# Reviewing a minibinder against a tail fiber assembly protein

A phenylalanine on a loop of the target, a tail fiber assembly protein, marks this site. In the starting model, the second and third helices of an 80-residue minibinder both rest against its ring, with a target tyrosine and methionine nearby. All structures and changes in binding described here come from computation, not from measurement.

Target sequence: MQRFGKFTPYTPDTTDRPKIIDGQNVMFLRDEKGNDWYDVIELFDESTTLKIGYDDDGRVRTFSTNIHALFPVNLSVVELPATEANLRVKLGADWFYQDGKLQQICDYLAQAEAERDRRMAEMTARIDWLEAAQKDGDISAEEETELAALRASRTKLRRLDLSSAPDINWP

Starting binder: SKMEAIRKALSNPEFLEPLKQQYKGHEKIIKKKMKSPLSEEEQARLMMERFFALSGEDPDLTPEEEKELIEILKEILKKQ

Predicted starting complex, target first:
Amino acid sequence: MQRFGKFTPYTPDTTDRPKIIDGQNVMFLRDEKGNDWYDVIELFDESTTLKIGYDDDGRVRTFSTNIHALFPVNLSVVELPATEANLRVKLGADWFYQDGKLQQICDYLAQAEAERDRRMAEMTARIDWLEAAQKDGDISAEEETELAALRASRTKLRRLDLSSAPDINWP
Amino acid sequence: SKMEAIRKALSNPEFLEPLKQQYKGHEKIIKKKMKSPLSEEEQARLMMERFFALSGEDPDLTPEEEKELIEILKEILKKQ
């Protein structure tokens, strides 16, 4: 079972490694110890273990049972047994590699807070654009209606009680 | 928006052609090693990793943004 530190893009410094194959350039990755990704993939079981790419916070960013389906840019990689428990991993969920194991950590309140922050930022960016157009005298009737609706939604969003997460009625 | 920047980069031939070249180079290496072909989605995800490495765009996408980018990359791969 393999584990490698964070892989990052690099330019090999030897004529042996920046290989042009049929005129095609190759992007190379190396881990913190200088191991090249294309070398280390030979050490993994090709298709029967679960491979996990995770970020600096331990969050799972990619996974596959096929080692050739991974290219771990700015990720650490670990090989795990393909047990029923481990195969529950999914992208866009709260899966982390921590303390030598794969865990699902569901923090519904934190998820709702992050979603509110994303919606607030999006609304604010659009509102700011529309307010500038209004100030310049370059706003349509449709855009004025949009601006009023966005302001109302942002007000509701700012005051929204998130304690009922994940059951949130987003304005 | 993040997706507008991504779509613009992928519509620019001066960026897209090096991206496609990098993916083709990777594909030639793994083709010699792998026993089974990759699915369309797996290929698109490999290209997505190179997109972020080359573009410097923020790779932290919502599920909806990721789905859109994967579909765009699948279409690009089909035309190769």

Each design adds substitutions to the template, meaning the best binder so far, and is compared with it.

## Ile30Glu, Lys35Arg and Asp60Ala

In the starting binder, Ile30 on helix 2 grazes target Tyr38 and His68. In the loops, Lys35 hydrogen-bonds through its backbone to target Glu46, and Asp60 forms a salt bridge with target Arg61. Consider these substitutions together, which tend to worsen predicted binding.

Glu30 hydrogen-bonds to target His68 and Arg35 adds a salt bridge to target Glu46, but Ala60 scarcely reaches Arg61. The new polar contacts may not repay the cost of shedding water and losing the original charge pair.

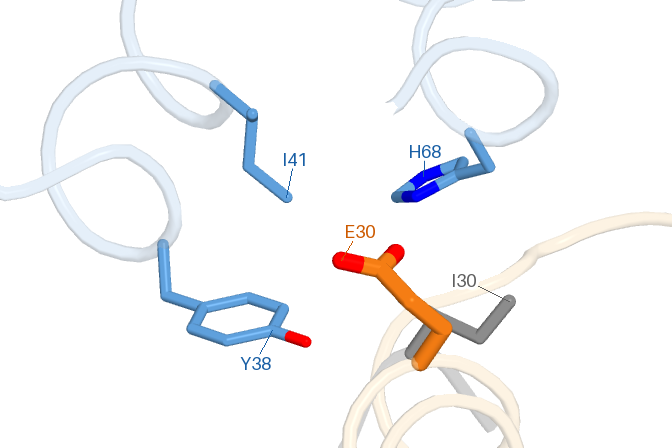
Ile30Glu near target Tyr38, Ile41 and His68, with the old side chain gray, the new one orange and target residues blue. Here and below, any dashes link polar atoms that lie close in one sampled model; the discussion ignores those that don't recur across predictions.

## Lys33Tyr and Leu54Phe

Lys33 on helix 2 pairs with target Glu42, while Leu54 on helix 3 lies against target Met27. With aromatic rings in both places, predicted binding is weaker than for the template.

Tyr33 leans on target Ile41 and Glu42 without the salt bridge, and Phe54 finds no lasting contact. Either loss could contribute.

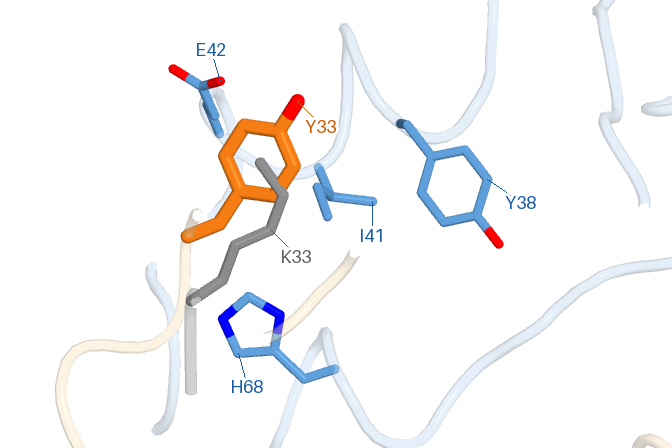
Lys33Tyr with target Tyr38, Ile41, Glu42 and His68.

## Gln22Phe, Arg50Lys and Ala53Met

Gln22 on helix 2 hydrogen-bonds to the backbone of target Met27. On helix 3, Arg50 touches target Met27 and Phe71, and Ala53 touches target Met27 and Val73. Introduced into the template, the substitutions produce a large predicted loss in binding.

Met53 keeps the alanine's partners, but Phe22 shifts to target Phe71, Lys50 disengages, and binder Leu54 leaves Met27. A general loosening around that methionine is a plausible cause.

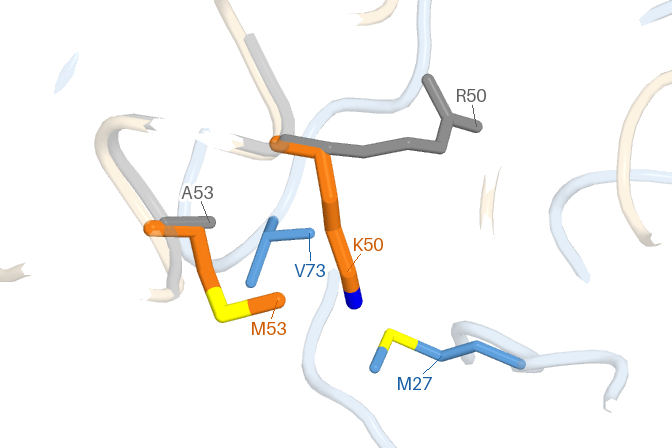
Ala53Met and Arg50Lys near target Met27 and Val73, with the old binder laid onto the new pose.

## Gln21Phe, Lys35Asp and Arg50Phe

Gln21 on helix 2 hydrogen-bonds to the backbone of target Gly23 and touches the adjoining Gln24 and Asn25. Lys35 meets target Glu46, and Arg50 meets target Met27 and Phe71. The substitutions leave the binder about equally good in the prediction and are not kept.

Phe21 retains only target Gln24, and Phe50 only target Phe71. Asp35 brings a like charge near Glu46, yet its backbone hydrogen bond survives, which may be why it is tolerated.

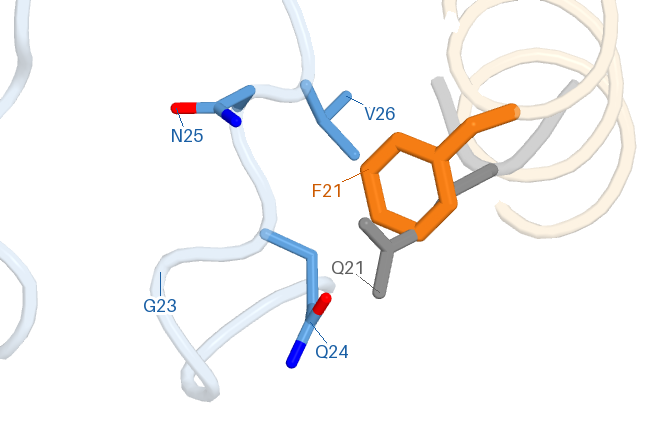
Gln21Phe beside target Gly23, Gln24, Asn25 and Val26.

## His26Tyr, Met34Asn and Leu38His

His26 on helix 2 hydrogen-bonds to target Tyr38 and touches target Phe71. In the following loop, Met34 and Leu38 cover target His68, with Leu38 also reaching target Ala69. Consider this combination, which worsens predicted binding sharply.

The model cannot place the binder reliably, so no new contacts can be read. Crowding from the larger ring, or a more polar loop, could be responsible.

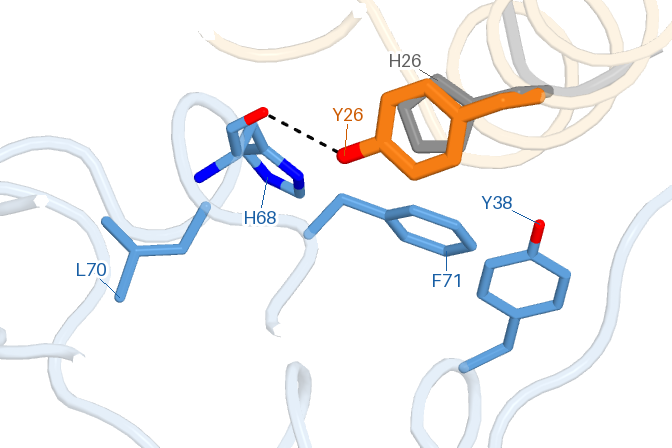
His26Tyr with target Tyr38, His68, Leu70 and Phe71.

## Lys33Leu and Glu42Tyr

Binder Lys33 forms the salt bridge to target Glu42, while the binder's own Glu42, on helix 3, rests on target Ala69. With both substitutions in place, modelled binding is far weaker than for the template.

Again the bound arrangement is uncertain. Leucine has no polar group to offer the target's carboxylate, and tyrosine may be too bulky beside Ala69, but both explanations are conjecture.

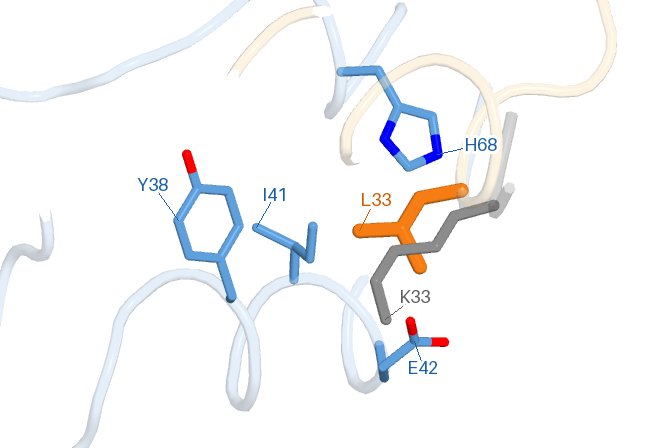
Lys33Leu near target Tyr38, Ile41, Glu42 and His68, with the variant laid onto the earlier design's pose.

## Lys33Asn and Arg45Met

Lys33, the partner of target Glu42, now changes alongside Arg45 on helix 3, which only brushes target Leu91. Introduced into the template, the pair produces a loss in predicted binding.

Met45 settles against Leu91, but Asn33 makes only glancing contact with target Glu46 and His68. Asparagine is probably too short to stand in for the lysine.

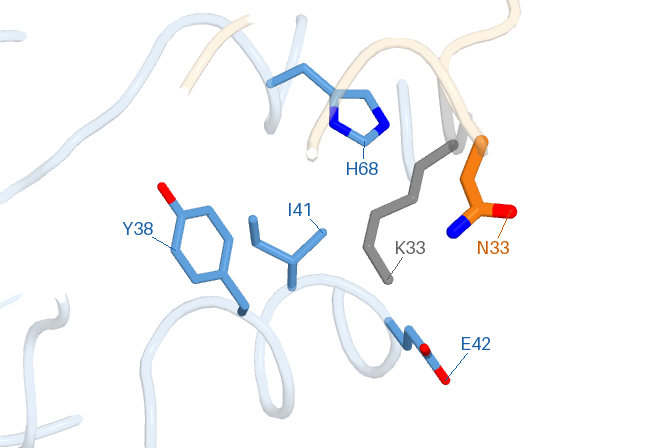
Lys33Asn with target Tyr38, Ile41, Glu42 and His68.

## Ser36Asn and Glu66Val

Loop residue Ser36 has no stable partner, and Glu66 on helix 4 just reaches target Leu91. These substitutions leave a binder predicted to be stronger, and it becomes the template.

Val66 packs against Leu91, while Asn36 skims target Glu46 and Asn66. Binder Arg45 gains a hydrogen bond to the backbone of target Phe63, and binder Glu49 bonds to target Thr62. A nonpolar neighbor likely suits the leucine better than a carboxylate does, although valine is not tested alone.

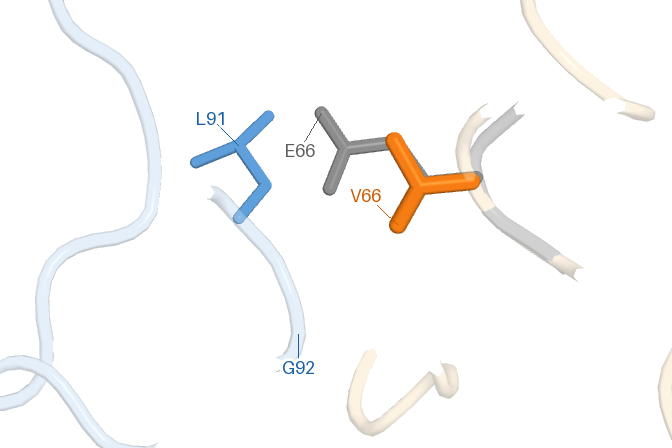
Glu66Val beside target Leu91 and Gly92, with the old binder laid onto the new pose.

## Arg45Leu and Asp58Gln

Arg45 now bonds to the backbone of target Phe63, whereas loop residue Asp58 makes no persistent contact. Consider this pair, which tends to improve predicted binding and is carried forward.

Gln58 lies against target Arg61. Leu45 gives up the hydrogen bond and sits loosely among target Thr62, Phe63, Ser64, Ala69 and Leu91. Elsewhere, binder Lys33 bonds to the backbone of target Tyr38 and binder Glu42 to target Asn66, though some packing on target Phe71 is lost. The benefit may come from a resettling of the whole interface.

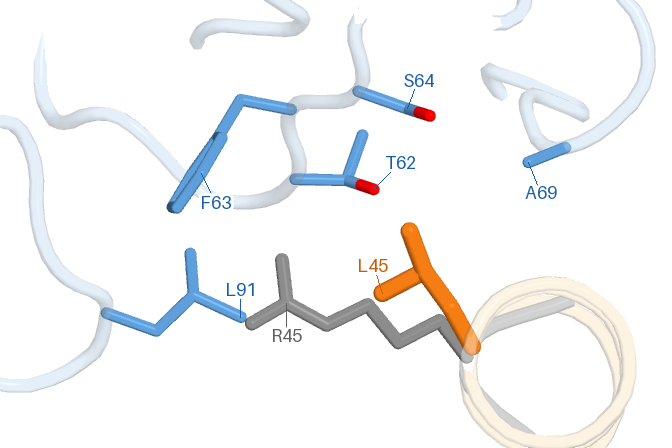
Arg45Leu among target Thr62, Phe63, Ser64, Ala69 and Leu91.

## Gln21Val, Lys33Gln and Leu46Val

In this template, Gln21 touches target Gln24, Lys33 engages target Tyr38 and Glu42, and Leu46 on helix 3 rests on target Ala69. With the substitutions in place, predicted binding is stronger than for the template, and all three are kept.

Val21 adds nonpolar contact with target Ile21, and Val46 stays on Ala69. Gln33 hydrogen-bonds to target Glu42 and the backbone of target Tyr38, while binder Gln22 gains bonds to the target backbone at Asn25 and Met27. Position 33 therefore seems to need reach and a hydrogen-bond donor more than a charge. That would fit the earlier designs, since asparagine is shorter, leucine cannot donate, and tyrosine holds its donor on a bulky, rigid ring.

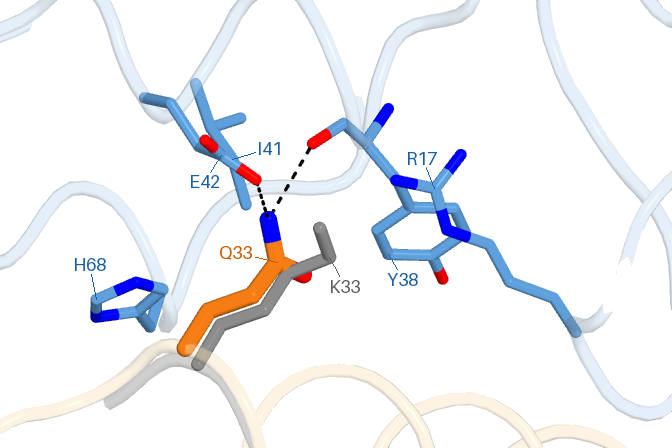
Lys33Gln with target Arg17, Tyr38, Ile41, Glu42 and His68.

## Arg50Phe and Gln58Asp

Arg50 now hydrogen-bonds to target Tyr38 and the backbone of target Met27, besides touching target Phe71. Gln58 lies on target Arg61. Introduced into the template, the substitutions produce no net change in computed binding and are set aside.

Phe50 keeps only Phe71, and Asp58 loses hold of Arg61. Binder Pro59 picks up that arginine through packing and a backbone hydrogen bond, perhaps compensating.

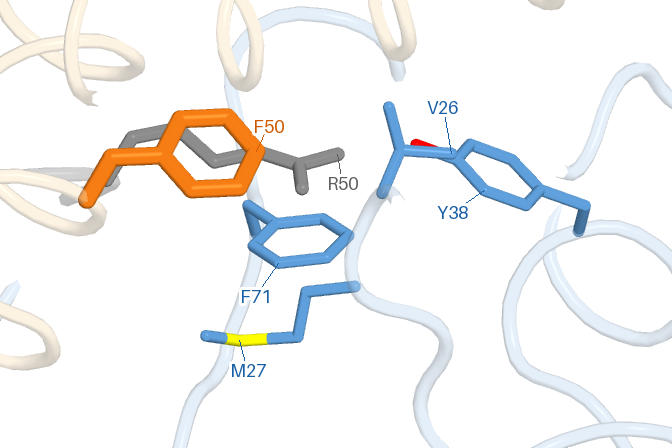
Arg50Phe with target Val26, Met27, Tyr38 and Phe71.

## Val46Asn, Glu49Asp and Asp60Ile

Val46 touches target Ala69, Glu49 on helix 3 hydrogen-bonds to target Thr62 and the backbone of target Phe71, and Asp60 pairs with target Arg61. The substitutions leave a binder expected to be about as good, so the template stands.

Asp49 preserves the glutamate's hydrogen bonds, Asn46 bonds to the backbone of Ala69, and Ile60 trades the salt bridge for packing against target Arg59. Gains and losses appear to balance.

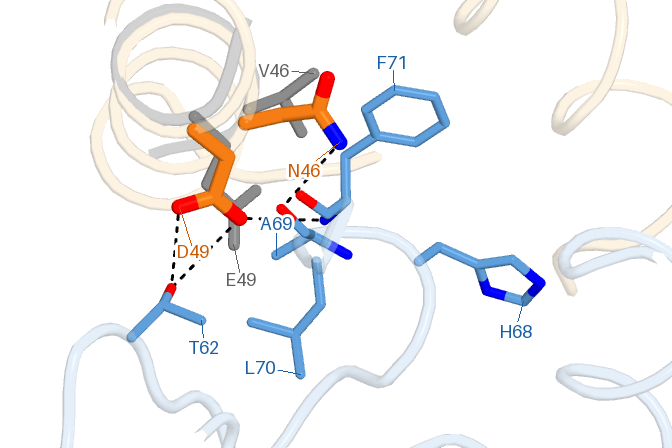
Glu49Asp and Val46Asn with target Thr62, His68, Ala69, Leu70 and Phe71.

## Met34Phe and Gln58Asp

Met34 rests on target His68, and Gln58 on target Arg61. Consider these loop substitutions, which tend to worsen modelled binding and are dropped.

Phe34 touches target Glu46 as well as His68, Asp58 again disengages, and binder Arg50 loses its bond to the backbone of target Met27. Since Gln58Asp is tolerated alongside Arg50Phe, suspicion falls on the rigid ring at 34, but the compensating Pro59 contact is not gained here either.

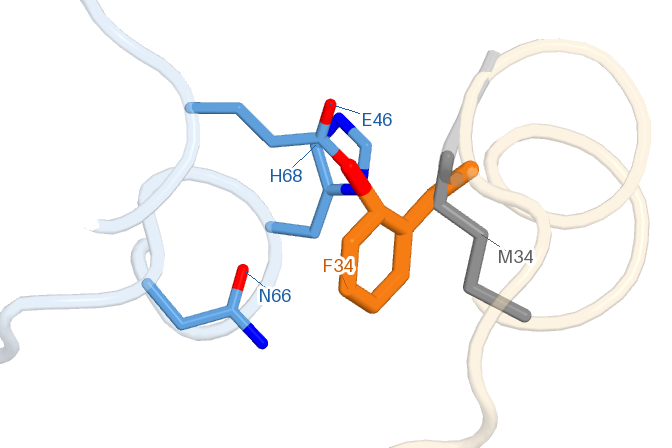
Met34Phe beside target Glu46, Asn66 and His68.

## Ile29Arg and Arg50Leu

Ile29 on helix 2 nestles among target Arg17, Pro18, Phe28 and Tyr38, and Arg50 spans target Met27, Tyr38 and Phe71. With both substitutions in place, predicted binding is about the same as for the template, which is retained.

Arg29 lies along target Ile21, Val26 and Tyr38, presumably using its hydrocarbon stem. Leu50 packs against Met27 and Phe71, which may offset the lost hydrogen bonds.

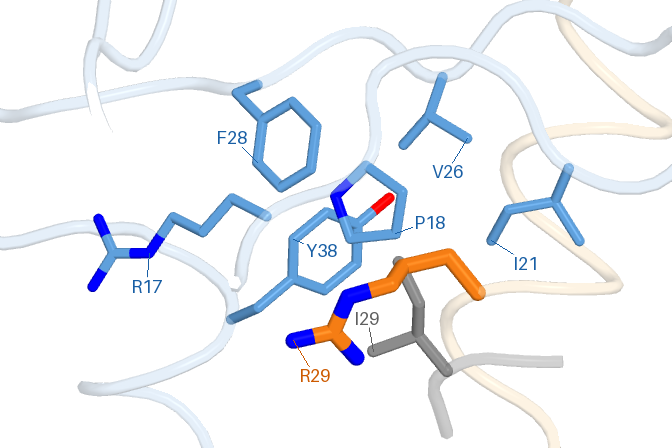
Ile29Arg among target Arg17, Pro18, Ile21, Val26, Phe28 and Tyr38.

## Met34Arg and Arg50Leu

Met34 covers target His68, while Arg50 bonds to target Met27 and Tyr38 and touches target Phe71. Introduced into the template, this pair produces essentially no change in predicted binding and is not adopted.

Arg34 still lies on His68, and Leu50 on Phe71. A long, flexible chain may be what position 34 needs, which asparagine and phenylalanine do not supply.

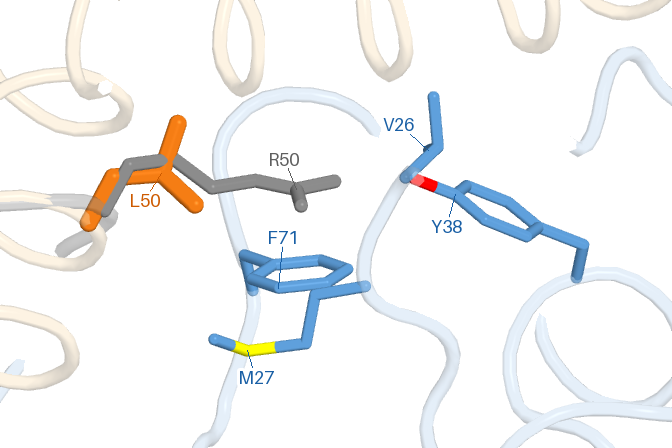
Arg50Leu with target Val26, Met27, Tyr38 and Phe71.

## Gln21Val, Lys33Gln, Ser36Asn, Arg45Leu, Leu46Val, Asp58Gln and Glu66Val together

The best design carries these seven substitutions. It is predicted to bind far better than the starting binder, and its interface is modelled with confidence.

Final binder: SKMEAIRKALSNPEFLEPLKVQYKGHEKIIKKQMKNPLSEEEQALVMMERFFALSGEQPDLTPEEVKELIEILKEILKKQ

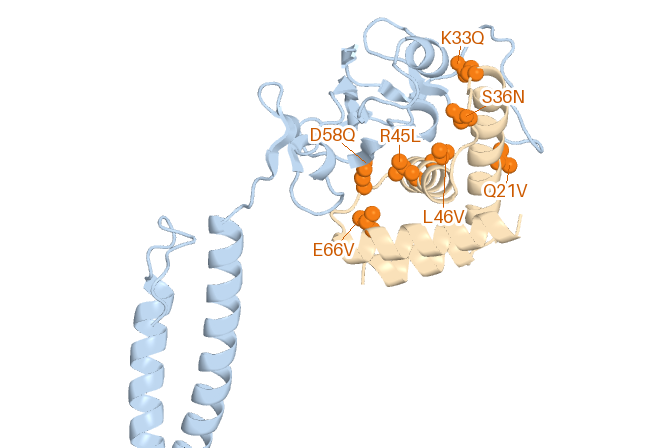
The final complex, with the target pale blue, the binder pale orange and side chains that differ from the start as orange spheres.

Because substitutions always arrive in groups, preferences at single positions remain inferences. At the center, the predictions favor keeping binder His26 against target Tyr38, an acidic residue at 49 to bond with target Thr62 and the Phe71 backbone, and a side chain at 50 that packs against Phe71. Arginine, leucine and phenylalanine all serve there. Position 33 favors a flexible donor, glutamine or lysine, long enough to reach target Glu42. Over target His68, the predictions favor retaining binder Leu38 and a flexible chain at 34.

Toward the edges, they favor valines at binder positions 21 and 66, facing target Ile21 and Leu91, along with glutamine at 22 for the target backbone and at 58 for target Arg61. An added salt bridge is no guarantee of better predicted binding.

The predictions argue against short, nonpolar or aromatic residues at 33, especially leucine combined with tyrosine at binder position 42. They weigh heavily, too, against disturbing binder His26, Met34 and Leu38 together, or stripping several contacts from target Met27 at once.